# A nanobody against a bacterial cupin protein

Our target is a bacterial protein annotated as containing an (S)-ureidoglycine aminohydrolase cupin domain. The site combines a proline-containing loop near the start of the chain with neighboring strands and loops that offer backbone groups and charged side chains.

The target sequence: MNISSIIPIGREGRTAFVPPLDSYQILSDSWIEQEFHSLRTRSSQVTVGYWTGEPGRVRIEPWPYTEVCVIKAGRVAVVDSDGRQREFGPGDSFIVPKGFVGEWVTLEPAAKVFIAVE

Our starting nanobody, also numbered sequentially along its chain: QVQLVESGGGLVQAGGSLRLSCAASGSVSSKDVMGWYRQAPGKQRELVAAINGVGIAIYADSVKGRFTISRDNAKNTVYLQMNSLKPGDTAVYYCNLQQRVGAGFDPYWGQGTQVTVSS

The predicted pose of the binder on its target:
Amino acid sequence: MNISSIIPIGREGRTAFVPPLDSYQILSDSWIEQEFHSLRTRSSQVTVGYWTGEPGRVRIEPWPYTEVCVIKAGRVAVVDSDGRQREFGPGDSFIVPKGFVGEWVTLEPAAKVFIAVE
Amino acid sequence: QVQLVESGGGLVQAGGSLRLSCAASGSVSSKDVMGWYRQAPGKQRELVAAINGVGIAIYADSVKGRFTISRDNAKNTVYLQMNSLKPGDTAVYYCNLQQRVGAGFDPYWGQGTQVTVSS
Repeated sequence: MNISSIIPIGREGRTAFVPPLDSYQILSDSWIEQEFHSLRTRSSQVTVGYWTGEPGRVRIEPWPYTEVCVIKAGRVAVVDSDGRQREFGPGDSFIVPKGFVGEWVTLEPAAKVFIAVE
Repeated sequence: QVQLVESGGGLVQAGGSLRLSCAASGSVSSKDVMGWYRQAPGKQRELVAAINGVGIAIYADSVKGRFTISRDNAKNTVYLQMNSLKPGDTAVYYCNLQQRVGAGFDPYWGQGTQVTVSS
């Protein structure tokens, strides 16, 4: 195995996909996002990729997997069911645990690396 | 399983119009994302347009203002209206459907329909 087996995480050279809206309730006038997958395990127990999004807000009840997020650009917020929120910007990393009920807010055009774990 | 059947491709002069259709059958949901991708010879397949279950669409910059995606959830069918066609739009156009599976999603692809735009 050599250097060609190393897999960069990013959008370059990858097909853009739009995620399905299964648990999403769109709260903003629009919701625009794309994913670029670098690794997807058999039966999708783990997905590793790059995400881009435009400003918008969705409610997710509940998060269907645990998601590790590493913000690369822009700003996002996660809002719990009591309305309390945390904001994250470039260089920040956080975990949204499976079963979390709340909102994802893209505050400005944003990008993240993500690892989704079932 | 999901099956996708495209129609509506063909040969058209620059400036002309075509409408592509794609009917989905099998285990489909109105929550699935449907869309169109295209692949020209020697190039990677690229997103043209996608539409989610509530009708919000995204477009590649190269087609904004000329192409319109729409869907009929009752028929599980997605449409691509292509206006002001240019020779650079020549490609095989593939229908796509995305379903959530675990921590990811499964893409399904049609067989493709050729669109050729002559000068």

Nothing here is measured in a lab; every structure and outcome is a computed prediction. We compare each design with the reference, meaning the best design so far, and substitutions are always in the binder.

## CDR1 and CDR3

We begin in CDR1 with Lys31 to Met, whose affinity is estimated to be lower than the starting design's. Both residues make a backbone hydrogen bond with target Leu21 and touch target Asp22, and methionine adds packing on Leu21. Losing a positive charge beside that aspartate may outweigh the gain.

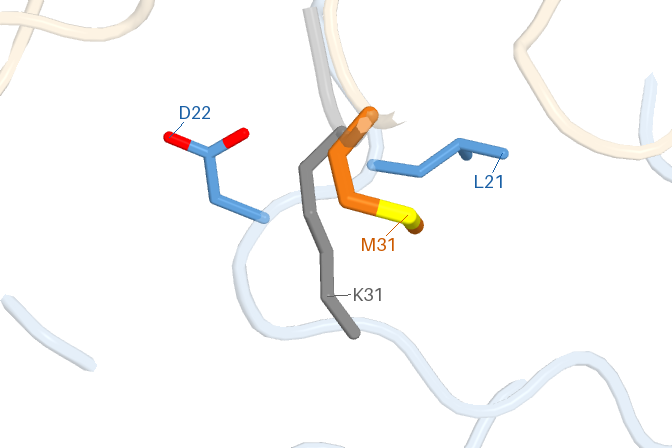
Lys31 to Met beside target Leu21 and Asp22, with the old side chain gray, the new one orange and target residues blue. In every panel, a dashed line is a polar contact in that particular model; the text goes by what most predictions agree on, which may be fewer bonds.

In CDR3, Ala103 to Lys gives a severely compromised predicted affinity. Alanine hydrogen-bonds through its backbone to target Ser44 and Thr47 and nestles against Tyr65, Ala116, Val117 and Glu118. With lysine, no reliable binding arrangement emerges, suggesting that space is tight.

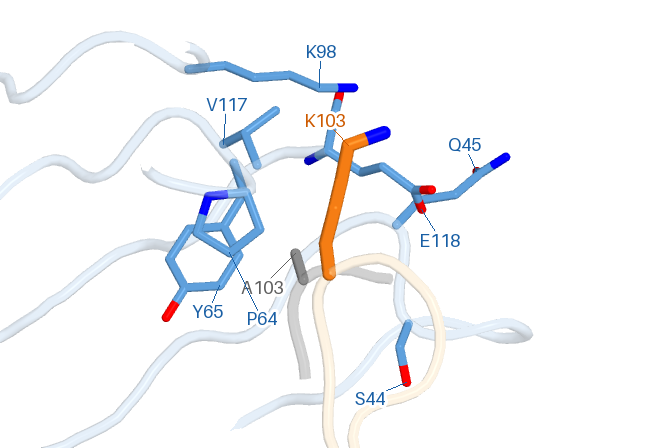
Ala103 to Lys, laid onto the earlier pose, near target Ser44, Tyr65 and Glu118.

Next door, Gly102 to Arg pushes predicted binding upward. Glycine only grazes the target. Arginine forms a salt bridge with target Glu118, hydrogen-bonds to the Ser43 backbone and lies against Ser44 and Gln45, apparently making use of vacant polar surface. This becomes the reference.

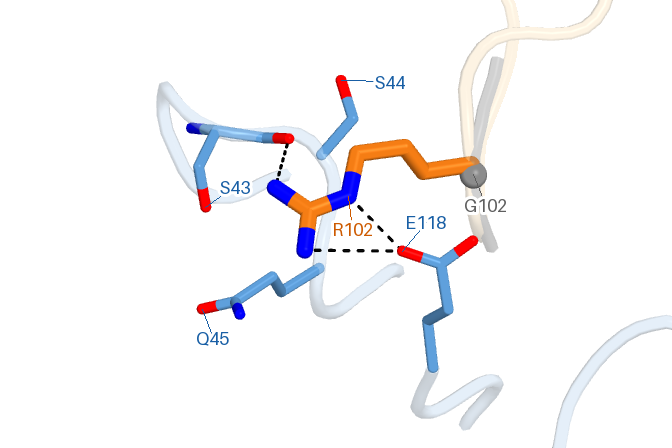
Gly102 to Arg with target Ser43, Ser44, Gln45 and Glu118.

For Phe105 to Ile, affinity is estimated to be higher than the reference's. Both residues contact target Phe17, Pro19, Pro20 and His37, with a backbone hydrogen bond to Arg40. Nearby, binder Gln98 gains a hydrogen bond to the target's Val18 backbone, while some packing shifts. Perhaps the smaller hydrophobic side chain lets CDR3 settle better. We keep it.

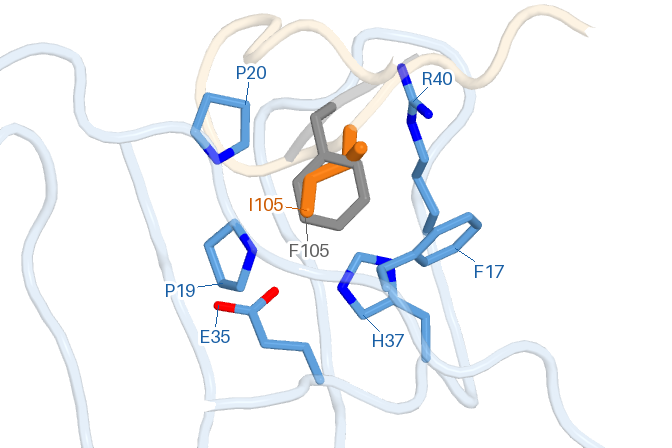
Phe105 to Ile among target Phe17, Pro19, Pro20 and His37.

## CDR2 and the contact with target Pro20

Introduced into CDR2, Ile56 to Ser leaves predicted affinity about the same. Isoleucine rests on target Ile26, whereas serine just brushes Ile26, Ser30 and Trp31. That hydrophobic contact seems dispensable, but the reference stays unchanged.

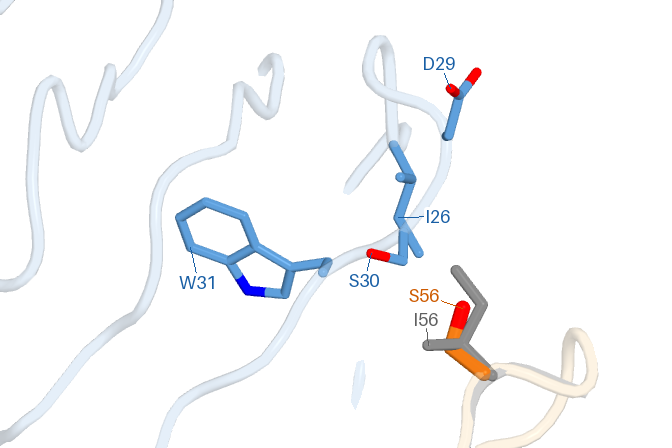
Ile56 to Ser near target Ile26, Ser30 and Trp31.

Arg100 to Thr, in CDR3, sends predicted binding sharply downward. Arginine lies against target Pro20 and Asp22; threonine hardly reaches Pro20. The binder shifts, and its Gln98 and Arg102 lose hydrogen bonds to the target backbone. Length, and perhaps positive charge near the aspartate, seems to matter.

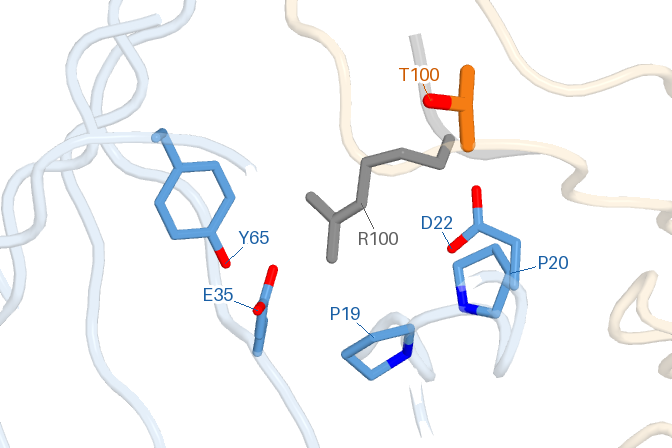
Arg100 to Thr beside target Pro20 and Asp22.

The Asn52 to Ile design has an estimated affinity far below the reference's. This CDR2 residue keeps its contact with target Leu21 and adds Val18. However, binder Arg102 loses its salt bridge, and binder Ile105 leaves target Phe17. Extra local packing may come at the expense of the overall fit.

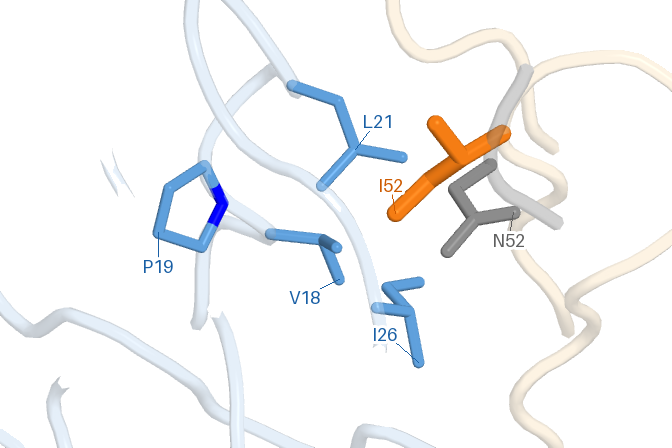
Asn52 to Ile with target Val18 and Leu21.

Arg100 to Val gives a badly weakened predicted affinity. No dependable pose emerges to show what replaces arginine's contacts with target Pro20 and Asp22. Like threonine, valine is short, branched and uncharged, which supports the same explanation.

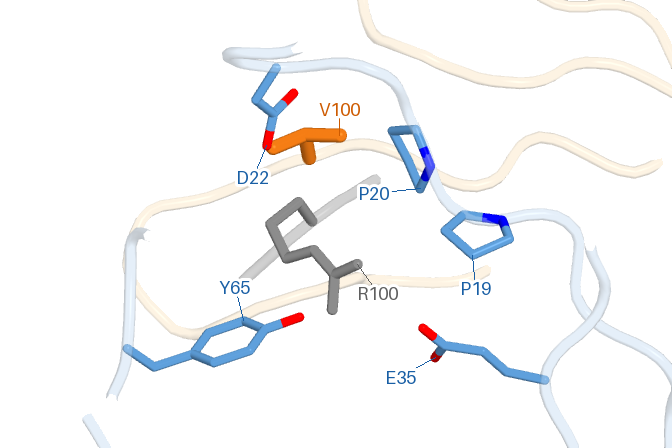
Arg100 to Val, laid onto the earlier pose, near target Pro20 and Asp22.

Together, Gly53 to Asn, Ile56 to Ser and Ile58 to Val push predicted binding upward. Position 53 has no steady contact before or after. Ser56 trades packing on target Ile26 for a hydrogen bond to the Trp31 backbone, while Val58 keeps target Ile32 and Gln34 and adds Val18. Smaller side chains may seat CDR2 better. Serine alone was neutral, so we cannot single out a cause, and all three enter the reference.

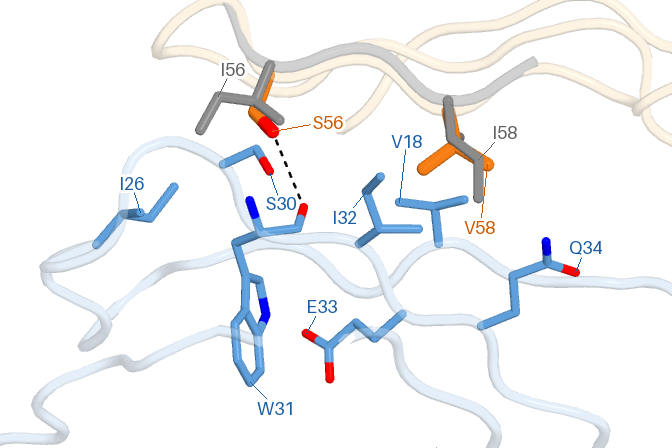
Ile58 to Val and Ile56 to Ser near target Val18, Trp31, Ile32 and Gln34.

## CDR3 and the neighboring loops

With Ser56 to Asn, Arg102 to Gln and Ile105 to Gly, affinity is estimated to be much lower. Asn56 keeps the bond to target Trp31. Gln102 finds hydrogen bonds to target Thr41, Val46 and Thr47 but gives up the Glu118 salt bridge. Gly105 retains its backbone bond and loses all the hydrophobic packing. Either loss could contribute.

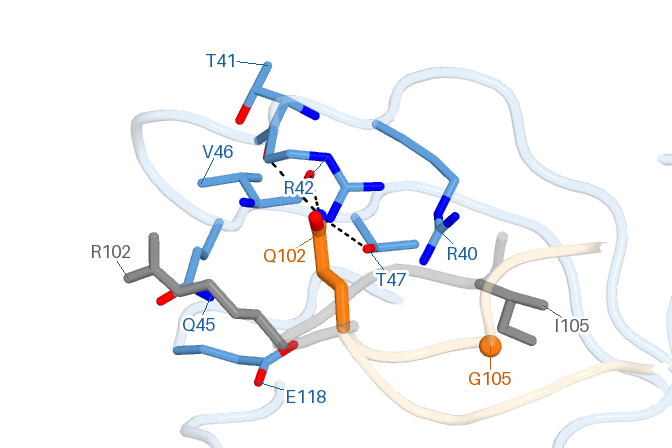
Arg102 to Gln and Ile105 to Gly near target Arg40, Thr41, Thr47 and Glu118.

Ala103 to Pro leaves predicted affinity heavily compromised. Proline touches more target residues, but the backbone bonds to target Ser44 and Thr47 disappear, and binder Arg102 loses its bond to target Ser43. Proline has no backbone NH to donate. Taken with lysine, this suggests that the position needs both small size and an ordinary backbone.

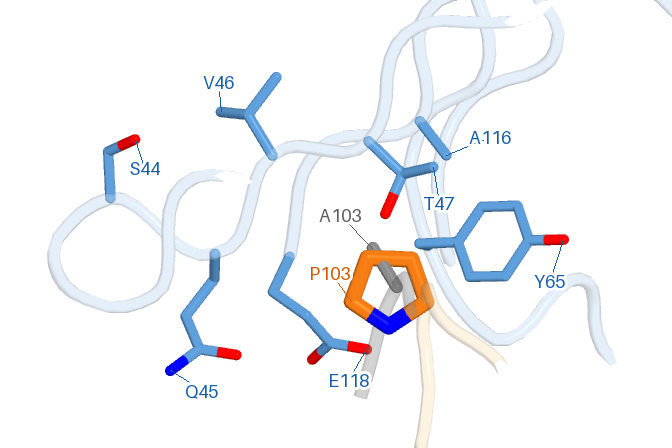
Ala103 to Pro among target Ser44, Val46, Thr47 and Ala116.

Combining Lys31 to Ile, Ile105 to Phe and Asp106 to Lys drives predicted binding steeply down. Position 31 loses what is by now only a faint contact. The binder shifts, leaving Phe105 on target Pro20 and Asp22, away from Phe17 and His37. Lys106 cannot replace aspartate's salt bridge to target Arg40. That charge reversal is a plausible cause, though we haven't isolated it.

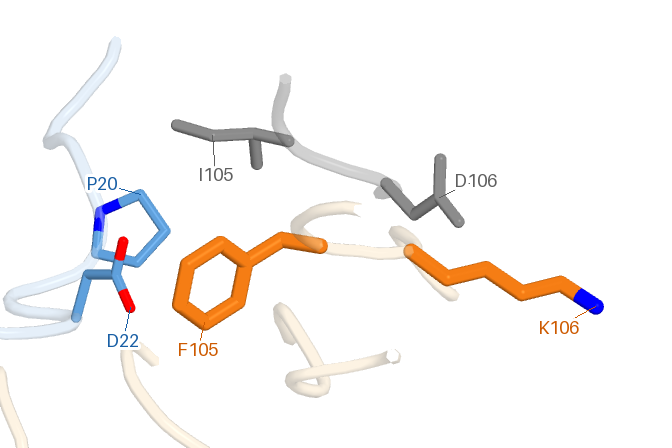
Ile105 to Phe and Asp106 to Lys, with the old binder laid onto the new pose, near target Pro20 and Asp22.

For Ala50 to Ile, in CDR2, estimated affinity falls far below the reference's. Both side chains touch target Val18, but now binder Val58 loses that contact and binder Ser56 loses its bond to target Trp31. The extra bulk probably props the loop away.

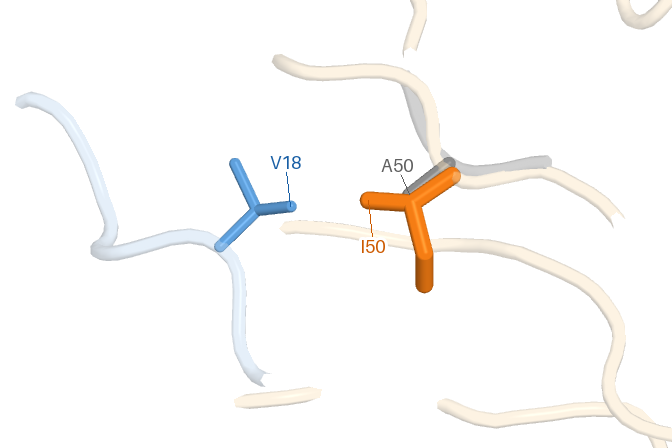
Ala50 to Ile against target Val18.

Asn52 to Asp, Arg102 to Lys and Ala103 to Leu together give a greatly reduced predicted affinity. The original residues engage target Leu21, Glu118 and Ser44, respectively, but this design yields no trustworthy pose. Crowding at 103 would fit our earlier results, although any of the three could contribute.

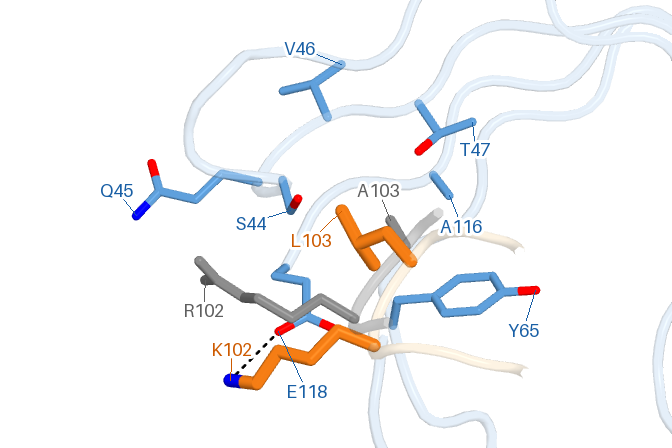
Ala103 to Leu and Arg102 to Lys near target Ser44, Thr47, Ala116 and Glu118.

Ser56 to Asn, Val101 to Gly and Arg102 to Lys push predicted binding far downward. Asn56 again holds the bond to target Trp31, and position 101 loses only glancing contacts. Lys102 scarcely touches target Glu118, with neither the salt bridge nor the Ser43 bond. Positive charge alone may not replace arginine's broad hydrogen-bonding group, though glycine could also loosen the loop.

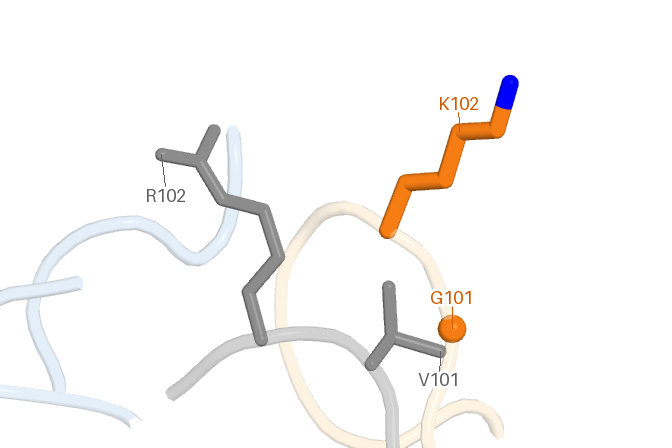
Arg102 to Lys and Val101 to Gly, with the old binder laid onto the new pose and no target residue close enough to draw.

The affinity of Pro107 to Arg is estimated to be much lower than the reference's. Arginine keeps proline's contact with target Phe17 and adds a hydrogen bond to His37, but sits close to the target's positive Arg40. Binder Arg100 and Arg102 also lose contacts. Repulsion and the loss of proline's rigidity may both unsettle CDR3.

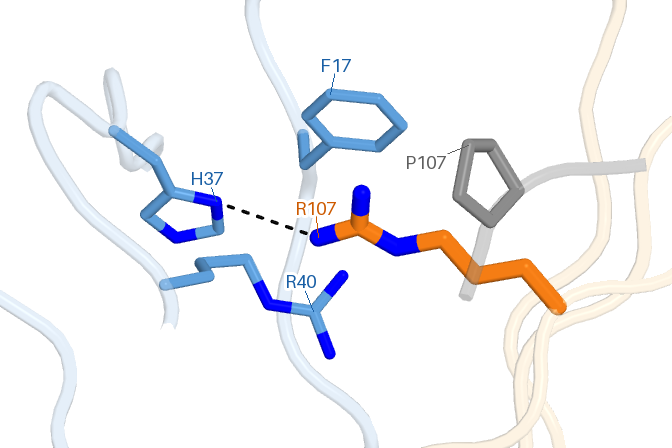
Pro107 to Arg with target Phe17, His37 and Arg40.

Introduced together, Val58 to Pro, Val101 to Phe and Asp106 to Ser give a lower predicted affinity. Pro58 keeps target Ile32 but loses Val18 and Gln34, and Ser106 drops the salt bridge to target Arg40. Phe101 now rests on target Ser44, apparently too little to compensate.

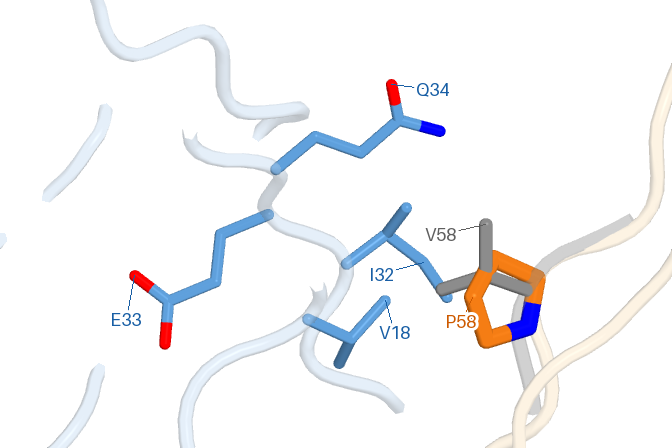
Val58 to Pro near target Val18, Ile32, Glu33 and Gln34.

## The interface as a whole

Our best design carries Gly53 to Asn, Ile56 to Ser, Ile58 to Val, Gly102 to Arg and Phe105 to Ile. Its interface is confidently modelled, and its predicted binding is far better than the starting design's.

Its sequence: QVQLVESGGGLVQAGGSLRLSCAASGSVSSKDVMGWYRQAPGKQRELVAAINNVGSAVYADSVKGRFTISRDNAKNTVYLQMNSLKPGDTAVYYCNLQQRVRAGIDPYWGQGTQVTVSS

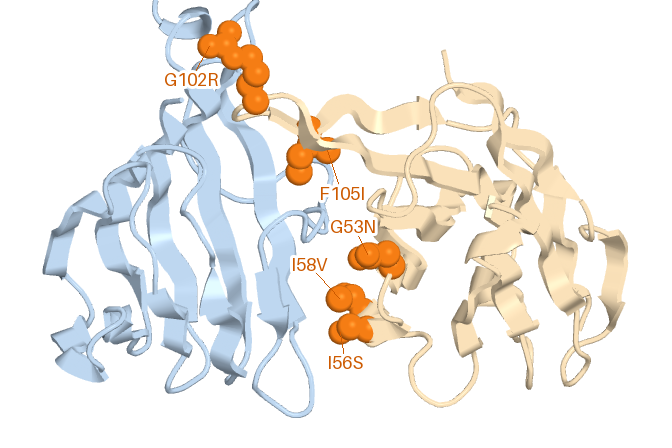
The final complex, with the target pale blue, the binder pale orange and side chains that differ from the start as orange spheres.

So what does this target want? The predictions favor a CDR3 with a long arginine at 100 over target Pro20, another at 102 pairing with target Glu118, and a small alanine at 103 whose backbone bonds to target Ser44 and Thr47. They favor isoleucine at 105 and proline at 107 against target Phe17, with aspartate at 106 facing target Arg40.

In CDR2, they favor modest side chains: alanine at 50 on target Val18, asparagine at 52 beside target Leu21, and serine at 56 with valine at 58, these last two supported only in combination with Asn53. In CDR1, lysine at 31 fares better than methionine.

They disfavor bulk at 50 or 103, short branched residues at 100, and positive charge near target Arg40. Above all, be wary of an added contact that costs an existing backbone hydrogen bond or salt bridge.